# Designing an antibody Fv against a Rothia nasimurium ASCH domain protein

The target is an ASCH domain-containing protein from Rothia nasimurium, possibly a single domain of it. The binder is an antibody Fv with a heavy chain (HC) and a light chain (LC).

Target sequence: MKALLNGQKTATSSLYRHYVESGEDLPGVGQTELVIDSAGQPVCLLETTRVELVEAHDVTDEFVRAEGEGFDSWDEWWRAHRDFWSQGDEGMPVTPKDLVVCQWVKLVAP

Starting Fv: VH: EVQLVESGGGLVQPGGSLRLSCAASGFSITDYAIHWVRKAPGKGLEWVARIIPYNGNTRYADSVKGRFTISADTSKNTAYLQMNSLRAEDTAVYYCSRVISSSDDDLDYWGQGTLVTVSS VL: DIQMTQSPSSLSASVGDRVTITCRASQDIGDDLAWYQEKPGKAPKLLIYSADTLASGVPSRFSGSRSGTDFTLTISSLQPEDFATYYCQQLYGRKMTFGQGTKVEIK

Modelled complex:
Amino acid sequence: MKALLNGQKTATSSLYRHYVESGEDLPGVGQTELVIDSAGQPVCLLETTRVELVEAHDVTDEFVRAEGEGFDSWDEWWRAHRDFWSQGDEGMPVTPKDLVVCQWVKLVAP
Amino acid sequence: EVQLVESGGGLVQPGGSLRLSCAASGFSITDYAIHWVRKAPGKGLEWVARIIPYNGNTRYADSVKGRFTISADTSKNTAYLQMNSLRAEDTAVYYCSRVISSSDDDLDYWGQGTLVTVSS
Amino acid sequence: DIQMTQSPSSLSASVGDRVTITCRASQDIGDDLAWYQEKPGKAPKLLIYSADTLASGVPSRFSGSRSGTDFTLTISSLQPEDFATYYCQQLYGRKMTFGQGTKVEIK
């Protein structure tokens, strides 16, 4: 949250299979989203500027740094995200072959 | 019930062309990356190419780059490998494979393979 | 490119034996390694991914481990259906590469 508001976080990633399972479309370039906190309060408005679908091993260091989560390398990013995706979501198996939605965003309004 | 079926293999002379097909059933190819992997006689497995059919993104091994083209027709749920300027060292069984990414299934899926023989 | 050096190239073993196969990566690849089983006339079958995670439906006699850039596939008690060729595959790089294979033969 704080990294979004100070501009450190300009990208986010998610597993493509979640879109497949839910049937939702990927984010569109130009699409805006309202970010809310856990209490339901508006935090900021984001606009999607770029969307890529890649295998996890093709995620670039540029994207990793743009996520603003404190990772400096793909290796750090991958280990953290593999652990997050494989544990917190009922043990979804993930490998570097899995498809990742890389979404670039810009802050439109606080 | 997930299946991948390769076809289009055969005998071809050096310099010739051949198109392989990978017909998928039990899933939509737009949901996964599709890979081609080959096994030459007396040799090990070699990755050849990959496509993400949703957006058409491709990647090739150096040994085939410029000669092979991977593609997909999502309306037919089929991936293709167009092989041009074939060489004797391209002789192999060619497999297509789906990347593991289903929620309850952590297996890669492979077809049975199709044999390509390049011989003068 | 990341090279995988697999050893031995072949081995002979009896049913019930403990079998160990190794791969060494030419650089640090973390845990991003898979093991495959190949039998004549059949497509390769995934056994292990992420270095030590057993794929669904694979018997528990198969296990994987990592020490630095050295990876090990172990079959704790060899069964008749385990006579096959085994490959490691690195998943870390943009281009996937396989080890040259280890043929496990009946003694």

The site spans a strand running from L53 to E55, a loop from M92 to D98, and helical patches that include Y16, V20, H57, D58, W74 and W78. Binder residues always carry HC or LC, and all others belong to the target. Numbering is sequential along each chain and follows no antibody scheme.

Every structure here, and every verdict on whether binding rises, falls or holds, is computed rather than measured. Each candidate is compared with the parent sequence, the best design at that point.

## The light chain around P96 and W78

The first candidate, LC L91A, is predicted to bind far worse. In the parent sequence, this CDR-L3 leucine rests against P96 and K97, while the alanine version has no reliable placement on the target. A methyl group probably cannot cover the proline ring and lysine stem as leucine does.

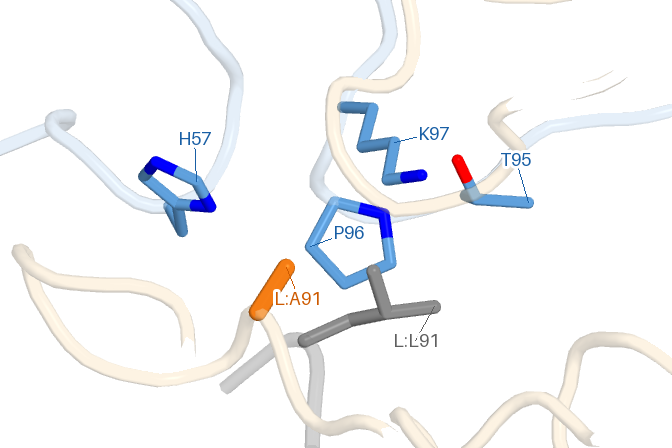
LC L91A is overlaid on the parent pose near P96 and K97, with the old side chain gray, the new one orange and target residues blue. Each close-up shows one of several predicted models, with close polar atoms joined by dashes; the discussion ignores those that don't recur across predictions.

With LC D28Y and LC D32R together, predicted affinity is much lower. LC D28 only grazes R79, whereas LC D32 hydrogen-bonds to W78 and lies against W78 and P96. The model cannot settle on a complex for the pair. A long, charged arginine may crowd those rings, though neither swap is tested alone.

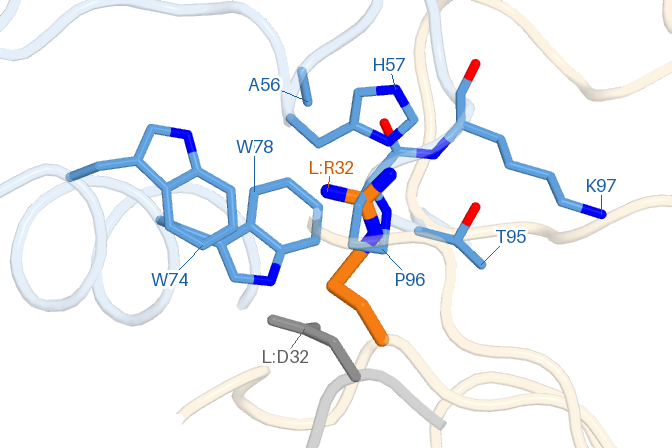
LC D32R is overlaid on the parent pose among W74, W78 and P96.

## The heavy chain at and around the L53 strand

HC N57V underperforms in silico. The CDR-H2 asparagine forms a hydrogen bond with the backbone of L53, which a valine side chain cannot do, and the modelled binding mode becomes uncertain.

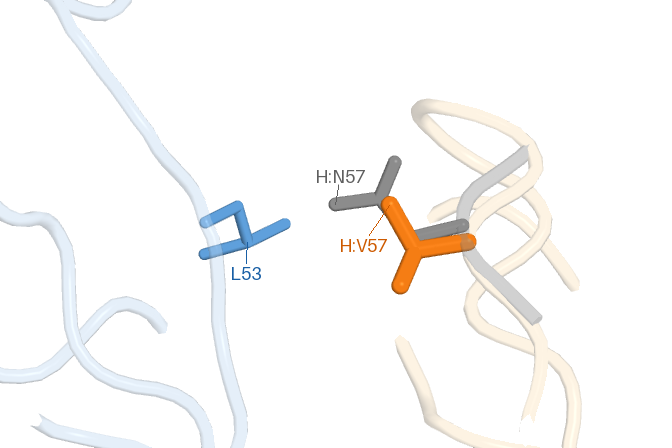
HC N57V is shown beside L53.

Predicted binding is also reduced by HC N57I, again without a dependable pose. The extra carbon brings no rescue, which suggests that this position needs a polar partner for the strand more than hydrophobic bulk.

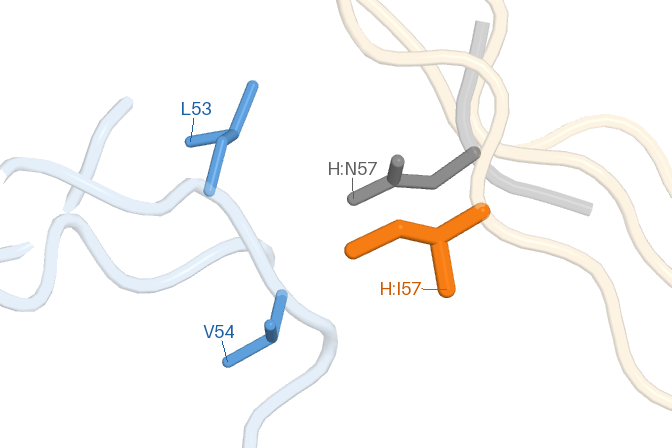
HC N57I is shown with L53 and V54.

HC N55L is less likely to bind, by the model. This asparagine also hydrogen-bonds to the L53 backbone, and the leucine version cannot be placed with confidence. The two side chains are similar in size, so the missing amide is the likely cause.

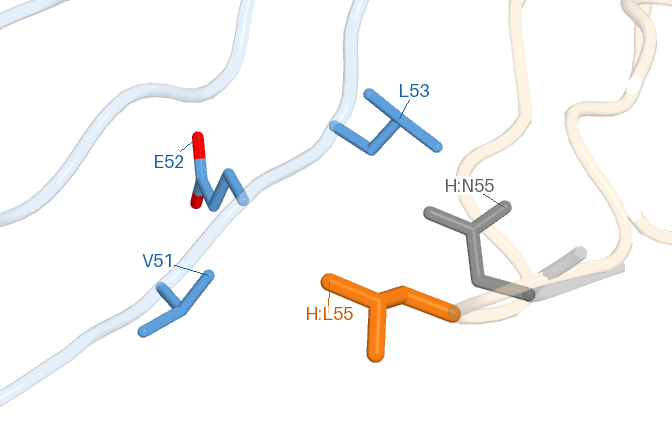
HC N55L is shown along V51, E52 and L53.

HC I29L outperforms the parent sequence in silico and is carried forward. Neither residue keeps steady contact with the target, so the contacts do not explain the gain. A change in how CDR-H1 packs within the antibody is one possibility.

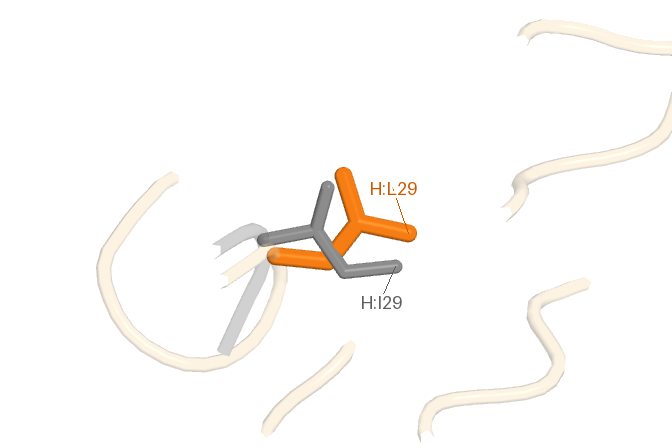
HC I29L is shown with no target residue close enough to draw.

## The light chain near V94, K97 and H57

Predicted affinity is far lower for LC S50E. The CDR-L2 serine just brushes V94, and the glutamate version yields no trustworthy complex. So slight a contact explains little, although a larger, charged group may be hard to accommodate here.

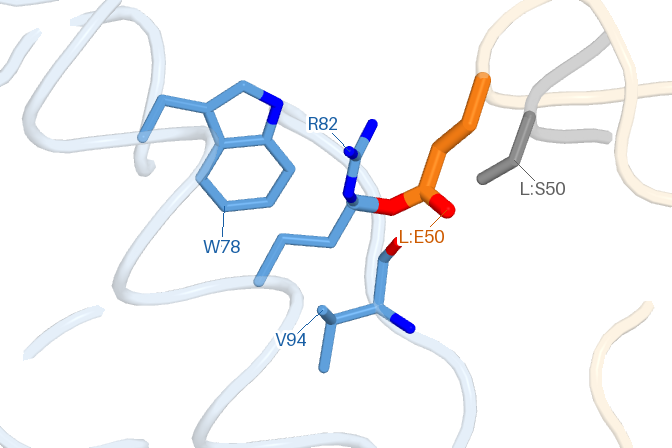
LC S50E is shown near W78, R82 and V94.

LC Q89E is predicted to bind better and becomes the parent sequence. The glutamine's hydrogen bond to K97 turns into a salt bridge. Since glutamate has nearly the same shape, the gain plausibly comes from pairing the lysine's charge without disturbing the fit. Elsewhere, HC S103 picks up contact with M92 and HC S102 loses contact with R17.

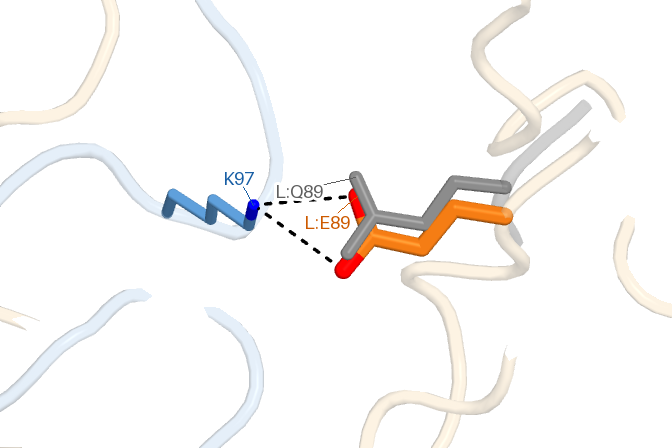
LC Q89E is shown facing K97.

Combining LC G93S with LC R94Y improves predicted binding, and both are kept. LC R94, salt-bridged to D58 in the starting model, only skims H57 through T60 in this parent sequence. The tyrosine instead packs against H57. LC S93 gives up the backbone hydrogen bond that the glycine makes to H57, but LC L91 gains one, while HC Y54 slips away from Y16. CDR-L3 may sit better around the histidine, though the credit cannot be split between the swaps.

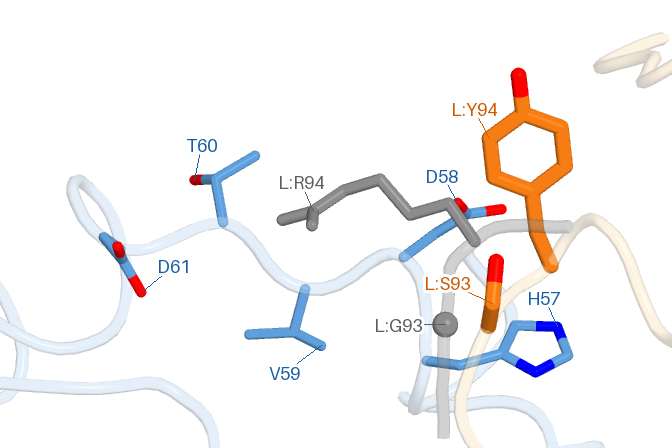
LC G93S and LC R94Y are shown along the stretch from H57 to D61.

## Both chains across the site

The candidate carrying HC I52D, LC Y49I and LC Y92F is predicted to bind far worse. In the parent sequence, HC I52 nestles against L53, V54 and L99, and LC Y49 covers P93 and T95. LC Y92 lies on W74 and D75 and hydrogen-bonds to the latter. No convincing pose survives the swaps. Putting a charge into a hydrophobic patch, removing an aromatic ring and deleting a hydroxyl could each contribute.

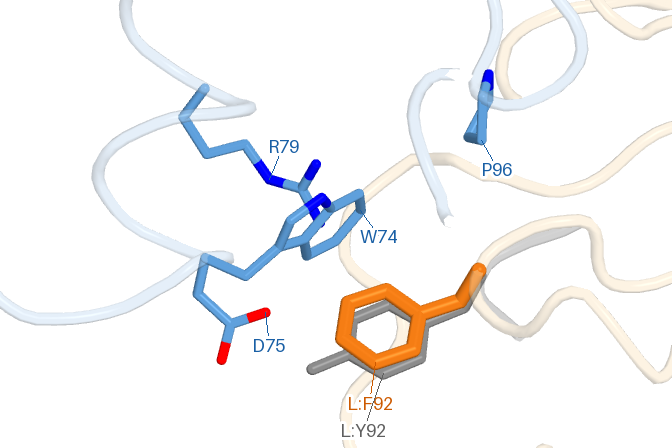
LC Y92F is overlaid on the parent pose near W74 and D75.

Together, HC N55M, LC S50Y and LC M96H underperform in silico by a wide margin. HC M55 trades the hydrogen bond to the L53 backbone for packing along V51, E52 and L53. LC Y50 reaches R82, packing and hydrogen-bonding there, and LC H96 touches H57 and K97 as the methionine does. The added contacts do not save the candidate. Loss of the HC N55 amide fits the earlier leucine result, but the other swaps may share the blame.

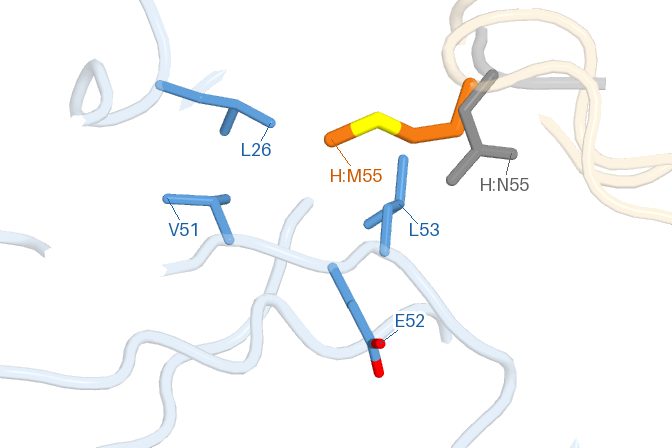
HC N55M is shown with L26, V51, E52 and L53.

Predicted affinity is higher with HC D31N, HC D108E and LC D32T, and all three enter the parent sequence. HC N31 keeps the aspartate's contact with V20. HC D108 has no steady partner, but the longer HC E108 reaches K97 and forms another salt bridge. LC T32 leaves W78, giving up that hydrogen bond, and sits against W74 and P96. The new charge pair is an appealing explanation, although no candidate isolates it.

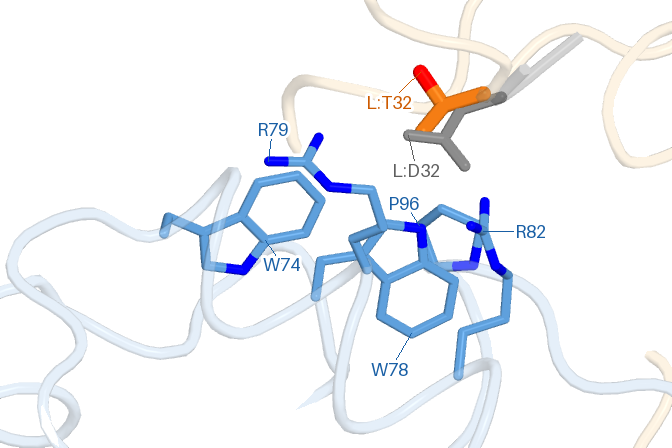
LC D32T is shown among W74, W78, R79, R82 and P96.

A candidate with HC T30I, LC Y92N and LC Y94L shows reduced predicted binding. HC I30 hardly reaches Y16, losing the backbone hydrogen bond seen with threonine. LC N92 still hydrogen-bonds to D75 but no longer packs on it or on W74. LC L94 contacts D58, as the tyrosine does in this parent sequence, and the backbone bond from LC L91 to H57 disappears. Several separate losses may be adding up.

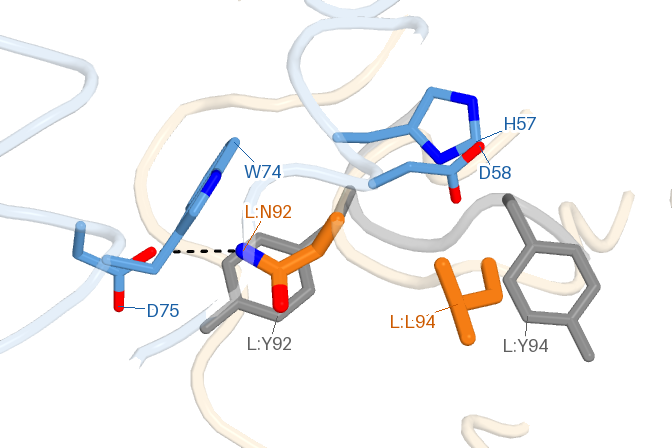
LC Y92N and LC Y94L are shown with H57, D58, W74 and D75.

HC I52L, LC D31W and LC Y92K make a candidate that is much less likely to bind, by the model. HC L52 retains V54 and L99 but loses L53. LC W31 replaces a salt bridge to R82 with a glancing contact, while LC K92 stays on W74 and forms a salt bridge to D75. HC N31 gains packing and a hydrogen bond at Y16, but HC T30 loses its bond there and LC Y94 leaves D58. The new interactions apparently fail to offset the lost ones.

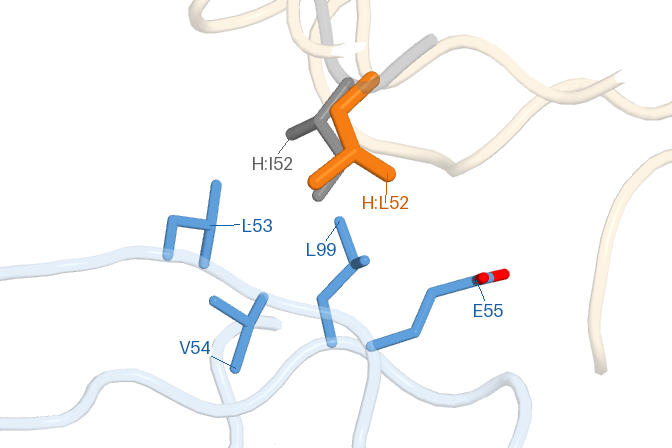
HC I52L is shown against L53, V54, E55 and L99.

## The rim near P93, D75 and V20

Predicted binding is essentially unchanged by HC L107P with LC G30Y, so the parent sequence stays. Neither original residue has a steady target contact. The proline now meets P93 and the tyrosine meets D75, while LC Y94 loses its contact with D58.

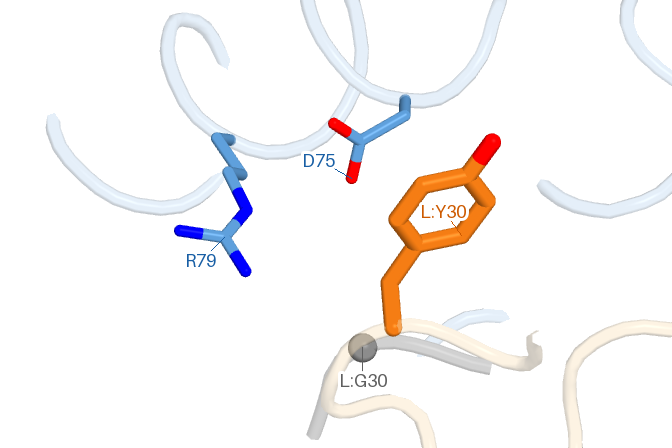
LC G30Y is shown near D75 and R79.

LC G30Y alone also performs about the same in silico and is not kept. It again gains D75 as LC Y94 loses D58, so the two effects may cancel. The matching outcomes suggest that HC L107P adds little either.

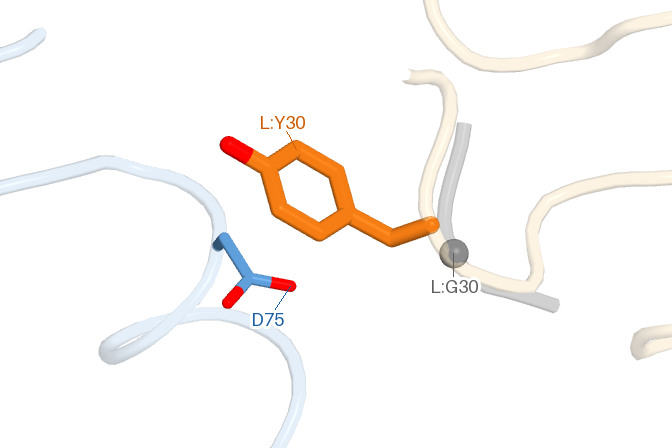
LC G30Y is shown beside D75.

HC N31S leaves predicted affinity about level and is not adopted. Serine touches V20 as asparagine does, and HC Y54 regains contact with Y16. Either small polar residue seems adequate here.

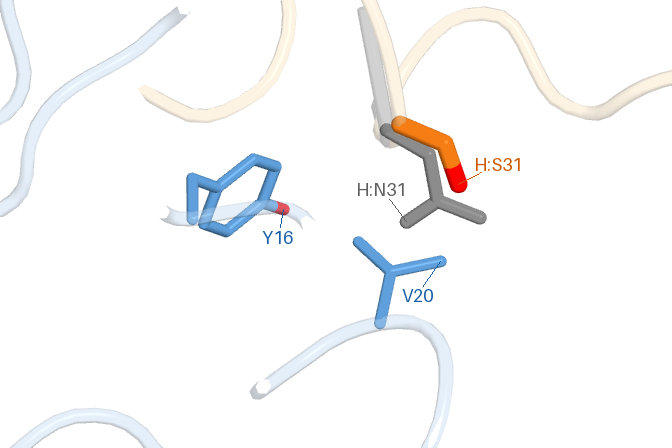
HC N31S is shown with Y16 and V20.

## The resulting complex

The best design carries HC I29L, HC D31N and HC D108E, along with LC D32T, LC Q89E, LC G93S and LC R94Y. It is predicted to bind far better than the starting Fv, and its interface is modelled with confidence.

Final Fv: VH: EVQLVESGGGLVQPGGSLRLSCAASGFSLTNYAIHWVRKAPGKGLEWVARIIPYNGNTRYADSVKGRFTISADTSKNTAYLQMNSLRAEDTAVYYCSRVISSSDDDLEYWGQGTLVTVSS VL: DIQMTQSPSSLSASVGDRVTITCRASQDIGDTLAWYQEKPGKAPKLLIYSADTLASGVPSRFSGSRSGTDFTLTISSLQPEDFATYYCEQLYSYKMTFGQGTKVEIK

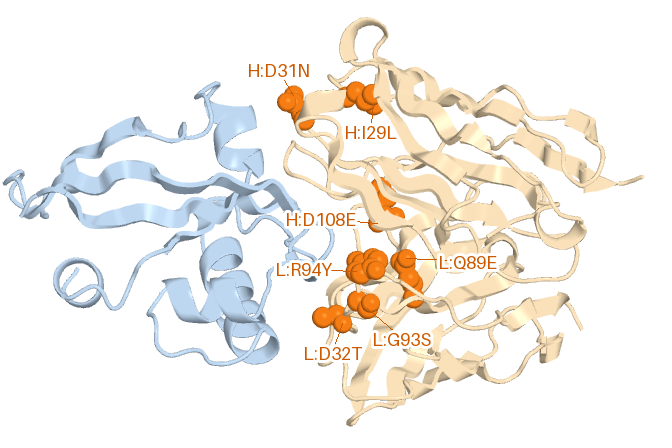
The final complex is shown with the target pale blue, the binder pale orange and side chains that differ from the start as orange spheres.

## What the target wants from a binder

Around K97, the predictions favor acidic partners alongside hydrophobic packing. LC E89 and HC E108 pair with the charge, LC Y36 adds a hydrogen bond, and LC L91, LC M96 and HC V99 pack against the residue. Single swaps support glutamate at LC 89 and leucine over alanine at LC 91.

Along the L53 strand, they favor asparagine at HC 55 and HC 57, although the HC N57 hydrogen bond is not evident in the final model. HC I52 supplies branched hydrophobic packing on L53, V54 and L99. HC H35, HC R50 and HC R59 provide polar and basic partners for E55 and D58, but are never varied.

Evidence from combined swaps is less certain. It favors a compact residue at LC 32, tyrosine at LC 92 for W74 and D75, tyrosine at LC 94 near H57 and D58, and aspartate at LC 31 opposite R82. Away from the contacts, leucine is preferred to isoleucine at HC 29.

The predictions argue against hydrophobic replacements for the CDR-H2 asparagines, shrinking LC L91, glutamate at LC 50 and, more tentatively, a charge at HC 52. Extra rim contacts, such as that of tyrosine at LC 30, bring no predicted gain on their own.